# Substitutions in a nanobody against a BolA family regulator

The target is a BolA family transcriptional regulator from Alphaproteobacteria.

Target sequence: MPVSYDQISELLTKNMPDAKWELIDMVGDNNHWSLTITSEHFKGKPRVMQHKMVNEALKTILGGDLHALKITTKTEG

Starting nanobody, numbered sequentially along the chain: DVQLVESGGGLVQPGGSLRLSCAASGRTSGIAAMGWFRQAPGKEREFVVAIRKGGKTDDAVSLEGRFTISRDNAKNTVYLQINSLRPEDTAVYYCASTNVLRSYPGLEESDYKYWGQGTLVTVSS

The two are predicted to dock like this:
């Protein structure tokens, strides 16, 4: 159930265009991903809500093809 | 893991051109970018140029566009075209790859996890 850099990148660019992010294929298998993402829209929100915003941006692939994703959210880069 | 093999180095006259190749094998689907670095005798290794999986390129400003990277996705191979060669371009040229993709520019040498053995380019006067 692999997911490409392009699929993740396109959704982040479309749904969170203000965000600055770093995406890593941790093992090189298109299956174990790490995402660090910074957005002004995270300010004033608890971490659970910040993660919810990222999950919503990736919802079309999340839980199916994209199920091993480590998310780190930041308010300032 | 990723294996990188460079080829195409050699002796060339000033003003000439040379094309280097770097073939990737192994877990190539995890490669976010491939690039070229070089190390001249007695100097630190320096960034030359890189290309991301989507085709965007980044080059060292100090080299003023004399170095062009391209990619053949079917062969998992990147090429470095070196034009207007100068004696100062004499160096070992290394291919490297990274699994890091950023929404902003600025990949650093420490982001490149996999490295080739290098290919020597000598520019004689």
């Amino acid at each position: 159930m692999p997911v490409s850099y392009d699929q993740i990148s396109e959704l982040l660019t479309k749904n969170m265009p203000d965000a600055k992010w770093e995406l890593i294929d941790m093992v090189g298998d298109n299956n174990h991903w790490s995402l660090t993402i910074t957005s002004e829209h995270f300010k004033g929100k608890p971490r659970v809500m910040q993660h919810k915003m990222v999950n919503e941006a990736l919802k079309t692939i999340l839980g199916g093809d994209l199920h091993a994703l480590k998310i780190t959210t930041k308010t300032e880069g | 893991d990723v294996q990188l093999v460079e080829s195409g180095g050699g002796l060339v006259q000033p003003g000439g051109s040379l094309r280097l190749s770097c073939a990737a094998s192994g877990r190539t689907s995890g490669i976010a970018a491939m690039g070229w670095f070089r190390q001249a005798p007695g100097k630190e290794r320096e960034f030359v140029v890189a290309i991301r999986k989507g085709g965007k390129t980044d080059d060292a400003v100090s080299l003023e566009g004399r170095f062009t990277i391209s990619r053949d996705n079917a062969k998992n191979t990147v090429y470095l075209q070196i034009n207007s060669l100068r004696p100062e371009d004499t160096a070992v040229y290394y291919c490297a790859s990274t699994n890091v993709l950023r929404s902003y520019p600025g990949l650093e040498e420490s982001d490149y996890k996999y490295w080739g053995q290098g290919t020597l380019v000598t520019v004689s006067s």

All structures here are modeled, and the effects on binding are estimates that no experiment has tested.

1. S29A and G30Y alter CDR1 of the starting design, our first template. Binder S29 hydrogen-bonds to target N30 and the G28 backbone, while the binder G30 backbone bonds to target Y5. The variant's predicted affinity decreases. Y30 rests against target M26 and V27, but those hydrogen bonds disappear, as do binder N99's bonds to target D25. The added packing probably fails to repay the polar losses.

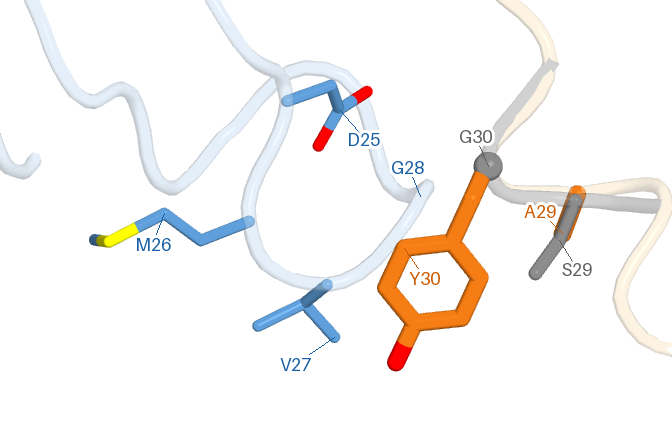
G30Y and S29A near target D25 to G28, with old side chains gray, new ones orange and target residues blue. Here and below, any dashes link polar atoms that lie close in one sampled model; the text goes by what most predictions agree on, which may be fewer bonds.

2. S29Q comes with L101E and S103Y in CDR3. Binder S29 bonds to target G28 and N30, L101 lies against target Y5 and W21, and the L101 and S103 backbones pair with target L23 and W21, respectively. When introduced into this binder, the substitutions are predicted to impair binding severely. No reliable pose emerges. Placing a carboxylate against aromatic rings is a plausible cause, though it is not tested alone.

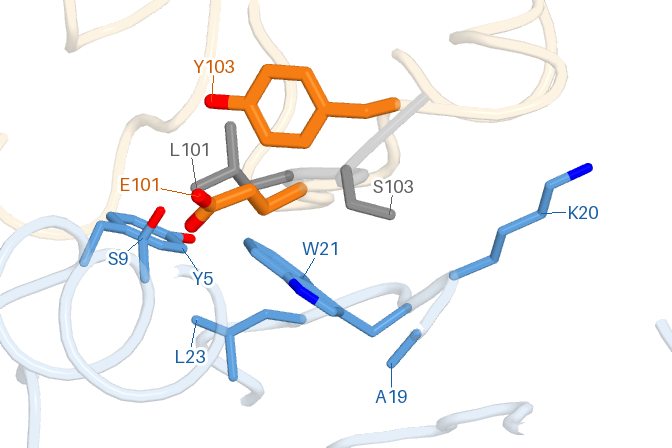
L101E and S103Y overlaid on the template's pose, near target Y5, W21 and L23.

3. A32V and N99F replace an alanine touching target Y5 and an asparagine bonded to target Y5 and D25. The model indicates greatly impaired binding. The nanobody cannot be placed with confidence, so its new contacts are unknown. Both side chains grow, which may crowd the space around target Y5.

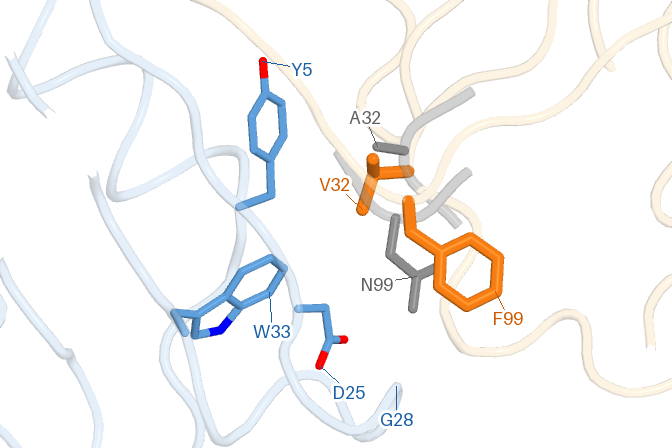
N99F and A32V near target Y5, D25, G28 and W33.

4. R27P and L101V change an arginine lying along target V27 and G28 and the leucine against target Y5 and W21. Following these substitutions, the modeled complex shows much weaker binding and has no dependable geometry. Proline could distort CDR1, and the shorter valine may not reach the target's aromatic rings.

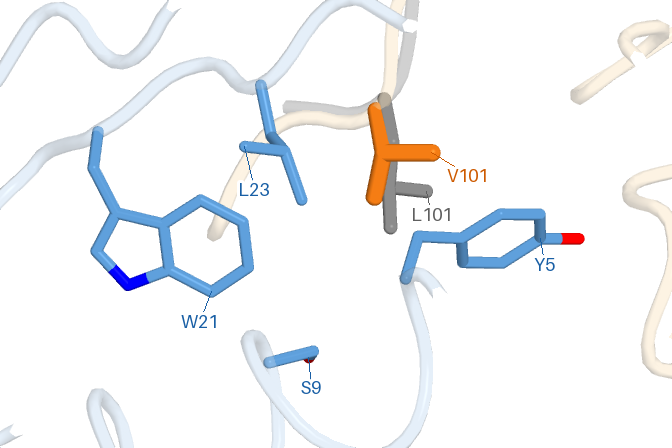
L101V near target Y5, S9, W21 and L23.

5. R102Y replaces an arginine that lies against target E22 and forms a salt bridge with it. Predicted affinity falls sharply, and no convincing bound arrangement is found. A rigid ring may fit poorly here; the result does not establish that the charge itself is needed.

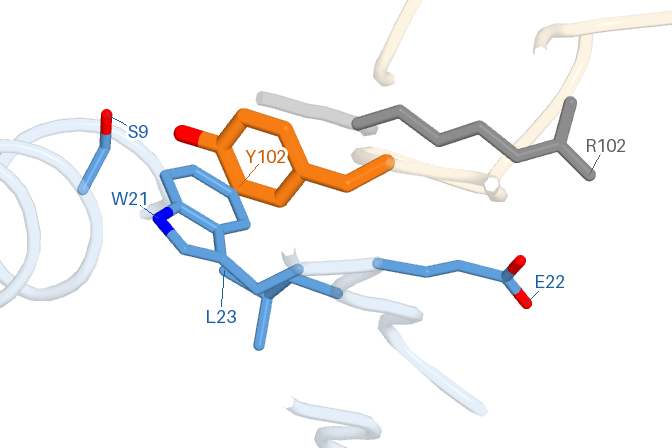
R102Y overlaid on the template's pose, near target W21, E22 and L23.

6. L107T changes a CDR3 residue with no lasting target contact. In this binder it has essentially no effect on predicted binding, so the template stays. T107 also sits clear of the target. Binder N99 loses its bonds to target D25, and binder Y104 leaves target K20, suggesting that these contacts are dispensable here.

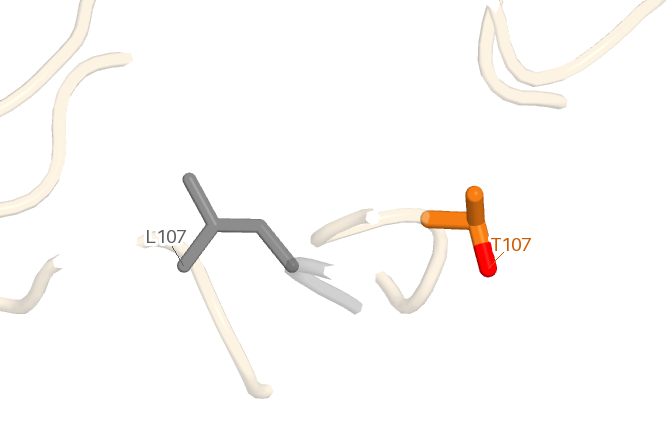
L107T, with no target residue close enough to be drawn.

7. G30V and S103G replace the glycine bonded to target Y5 and a serine that touches and hydrogen-bonds to target W21. The model reports impaired binding. V30 meets target V27, while G103 keeps only the backbone pairing with target W21. Binder K53 gains a salt bridge to target D25, but hydrogen bonds from binder R27, S29 and N99 are lost. Either a rearranged CDR1 or the missing serine hydroxyl could be responsible.

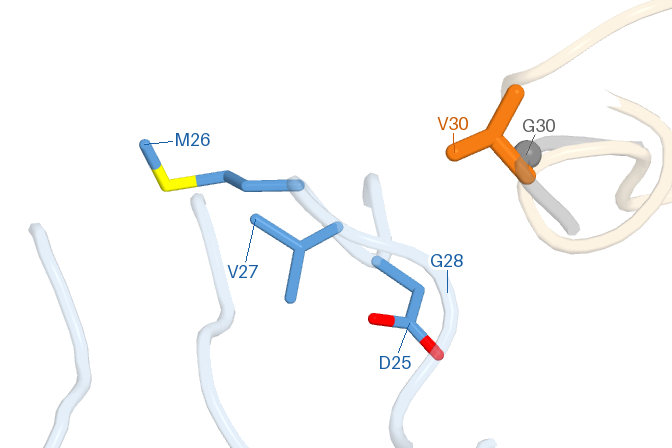
G30V near target D25, M26, V27 and G28.

8. N99D and L101V alter the asparagine bonded to target Y5 and D25 and the leucine touching target Y5 and W21. With both in place, the complex shows greatly impaired predicted binding, with no trustworthy pose. L101V is shared with variant 4, which casts suspicion on a short, beta-branched residue here without isolating it.

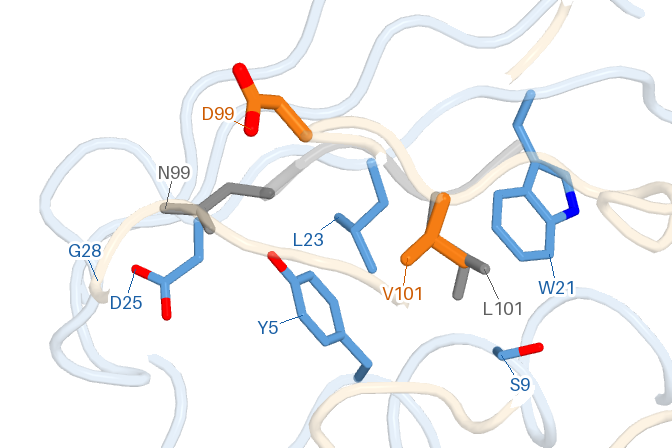
L101V and N99D near target Y5, W21, L23 and D25.

9. A33V and D58E, at positions without stable target contacts, accompany N99D, where the asparagine bonds to target Y5 and D25. Predicted affinity is roughly maintained, and the template is unchanged. D99 keeps only the backbone bond to target Y5, while binder R52 reaches target S9 and binder S103 touches target K20. Since aspartate is tolerated here, L101V looks the likelier problem in variant 8.

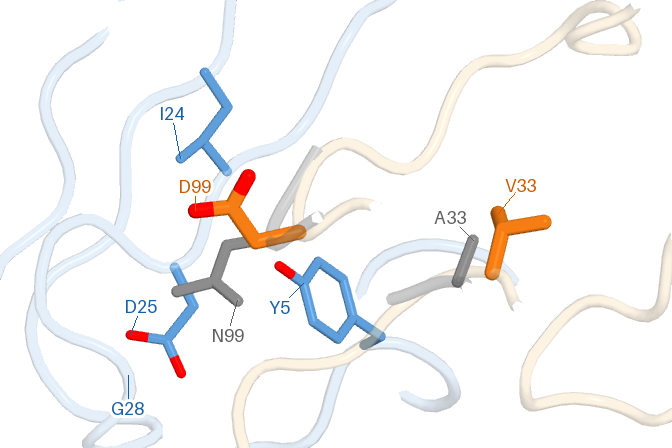
N99D and A33V near target Y5, I24, D25 and G28.

10. G30R joins A33V and D58E; of the old residues, only G30 contacts the target, at Y5. Together they are predicted to improve binding, and all three enter the template. R30 extends along target M26, V27 and G28 and hydrogen-bonds to the D25 and M26 backbone. Binder R52 engages target D6 and S9, while binder N99 releases target D25. Arginine can both cover a loop and donate hydrogen bonds to its carbonyls, which may explain the contrast with tyrosine and valine. V33 and E58 stay off the target but could contribute indirectly.

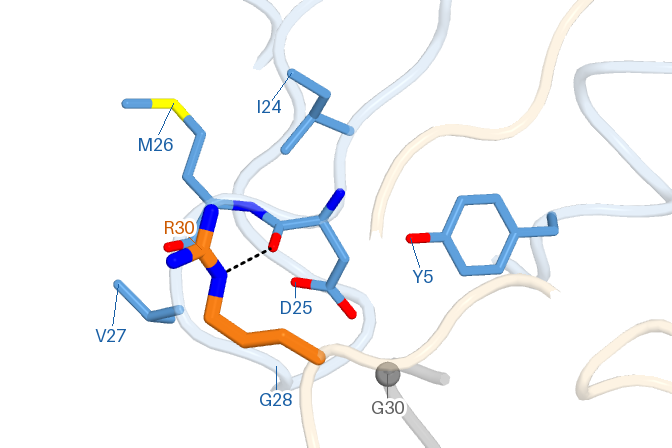
G30R near target Y5 and I24 to G28.

11. N99L, G106S and K113Q all fall in CDR3. Binder N99 now only grazes target Y5, L23 and I24, and the other two make no persistent contact. The model gives essentially unaltered binding, and none is kept. L99 merely brushes target L23 and I24, so its hydrophobic surface probably has little to bury. Elsewhere, binder K53 pairs with target D25 and binder R52 lets go of target S9.

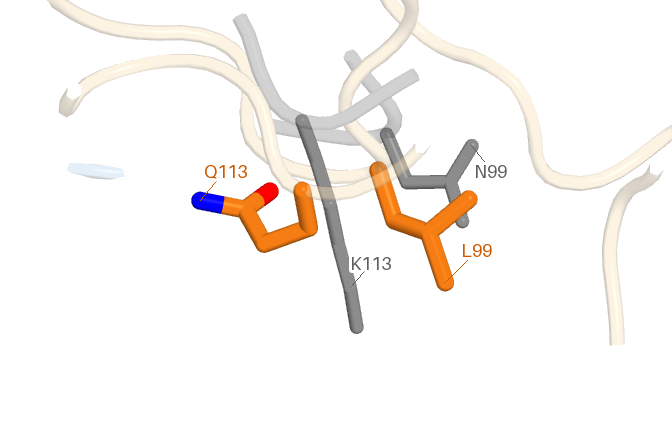
N99L and K113Q, with no target residue close enough to be drawn.

12. V100Y replaces a valine seated against target E22 and I24. Following this substitution, the modeled complex shows much poorer binding. Y100 retains only target I24, and binder R30 stops packing against target M26. A compact, beta-branched side chain seems to suit this face of the target strand better than a large ring.

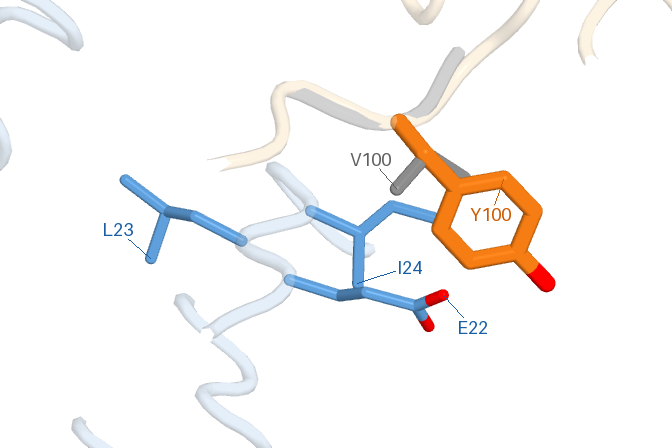
V100Y near target E22, L23 and I24.

13. L107T returns on the current template, where the leucine again has no stable target contact. The variant's predicted affinity increases, and T107 is carried forward. The contacts do not change and so offer no explanation. Comparison with variant 6 shows that a substitution's predicted effect can depend on its background.

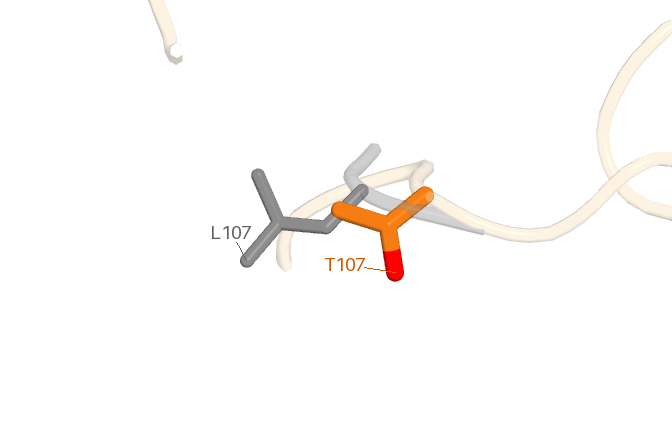
L107T, with no target residue within drawing range.

14. R52Y and V100R replace the CDR2 arginine bonded to target D6 and S9 and the valine on target E22 and I24. Introduced together, they severely impair predicted binding. R100 keeps the packing and adds a salt bridge to target E22, but Y52 disengages. Binder A32 and K53 lose target Y5, and binder L101 loses target W21. The new charge pair apparently cannot offset this wider loosening.

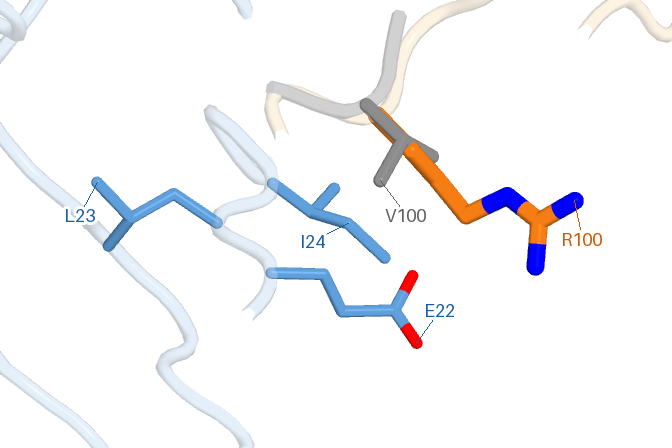
V100R near target E22, L23 and I24.

15. R52Y is now made alone, replacing the arginine that forms a salt bridge with target D6 and a hydrogen bond with target S9. The model predicts impaired binding. Y52 holds neither partner, and binder A32 loses target Y5, so the arginine's polar contacts probably matter. The milder loss than in variant 14 suggests that V100R does additional harm.

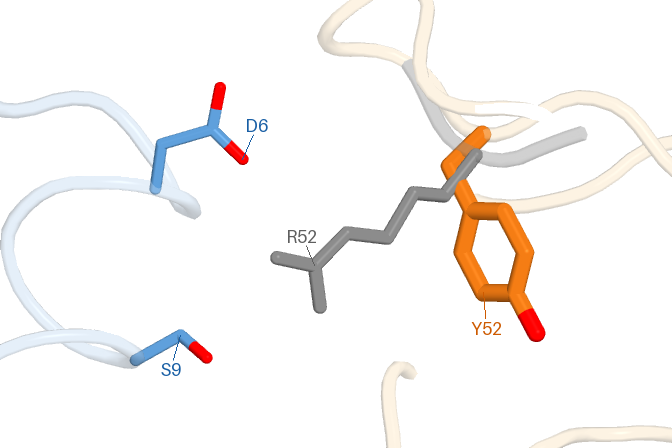
R52Y near target D6 and S9.

16. L101Y and R102S change the leucine against target Y5 and W21 and the arginine paired with target E22. Following these substitutions, the complex shows improved predicted binding, and both join the template. Y101 lies against target Y5 and L23 and preserves the backbone bond to L23. S102 makes only glancing contact, while binder Y104 now touches and hydrogen-bonds to target E22. A small residue at 102 may make room for Y104, as the tyrosine of variant 5 might not, although the two substitutions cannot be credited separately.

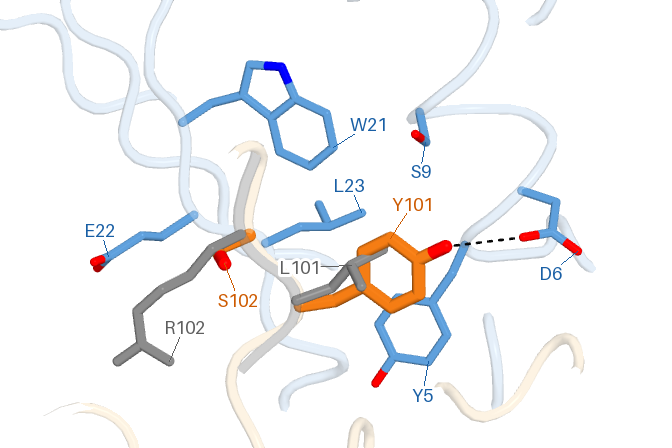
L101Y and R102S near target Y5, W21, E22 and L23.

17. G54N replaces a CDR2 glycine that has no regular contact with the target. Predicted affinity decreases. N54 hydrogen-bonds to target D6 and binder R52 to target Y5, while binder S103 loses target K20. These contacts do not readily explain the decline; perhaps the turn needs glycine's backbone freedom.

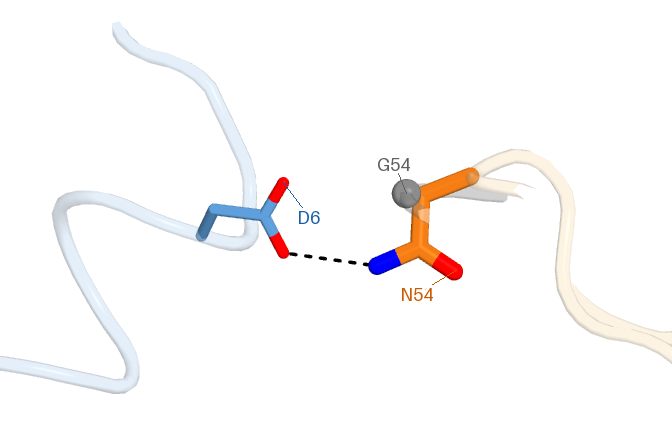
G54N near target D6.

18. S29I, N99W and S103T come together. Binder S29 skims target V27 and G28, N99 skims target L23 and I24, and S103 sits against target K20 and W21, hydrogen-bonding to the latter. In this binder, the substitutions are expected to impair binding greatly. The model settles on no reliable pose. Tryptophan's bulk or threonine's extra methyl could disturb the strand pairing, but no single cause is isolated.

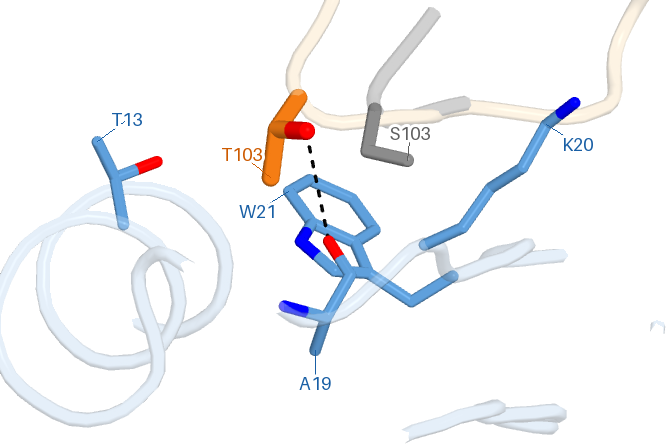
S103T near target T13, A19, K20 and W21.

The best design overall is variant 16, which carries G30R, A33V, D58E, L101Y, R102S and L107T. It is predicted to bind far better than the starting nanobody, and its interface is modeled with confidence.

Final sequence: DVQLVESGGGLVQPGGSLRLSCAASGRTSRIAVMGWFRQAPGKEREFVVAIRKGGKTEDAVSLEGRFTISRDNAKNTVYLQINSLRPEDTAVYYCASTNVYSSYPGTEESDYKYWGQGTLVTVSS

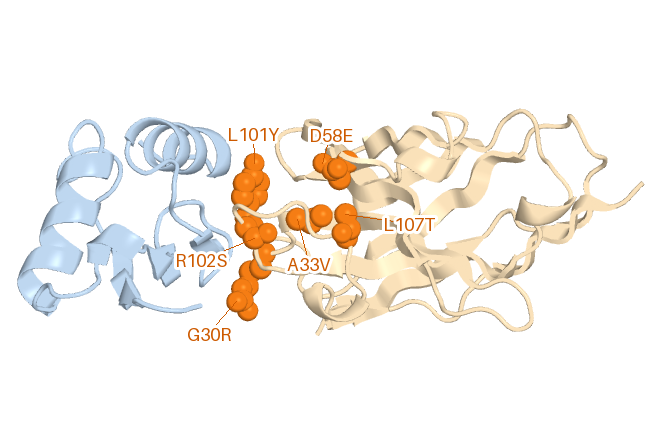
The final complex, with the target pale blue, the binder pale orange and side chains that differ from the start as orange spheres.

The predictions favor a binder whose CDR3 pairs with the target strand, through backbone bonds from binder positions 101 and 103 to target L23 and W21. Along that pairing, they favor a compact valine at 100 against target E22 and I24, tyrosine at 101 against target Y5 and L23 together with a small residue at 102, serine at 103, and tyrosine at 104 to meet target E22. Arginine at binder position 30 holds the target's M26 and V27 loop. Keeping binder R52, G54 and T107 is also preferred.

They disfavor large side chains at binder position 100, tyrosine at 52 or 102, and asparagine at 54. Glutamate or valine at 101, aromatics at 99, tyrosine or valine at 30, and replacements for S29 or S103 are also suspect, though each is seen only in combination. An added hydrogen bond or salt bridge does not by itself ensure better predicted binding.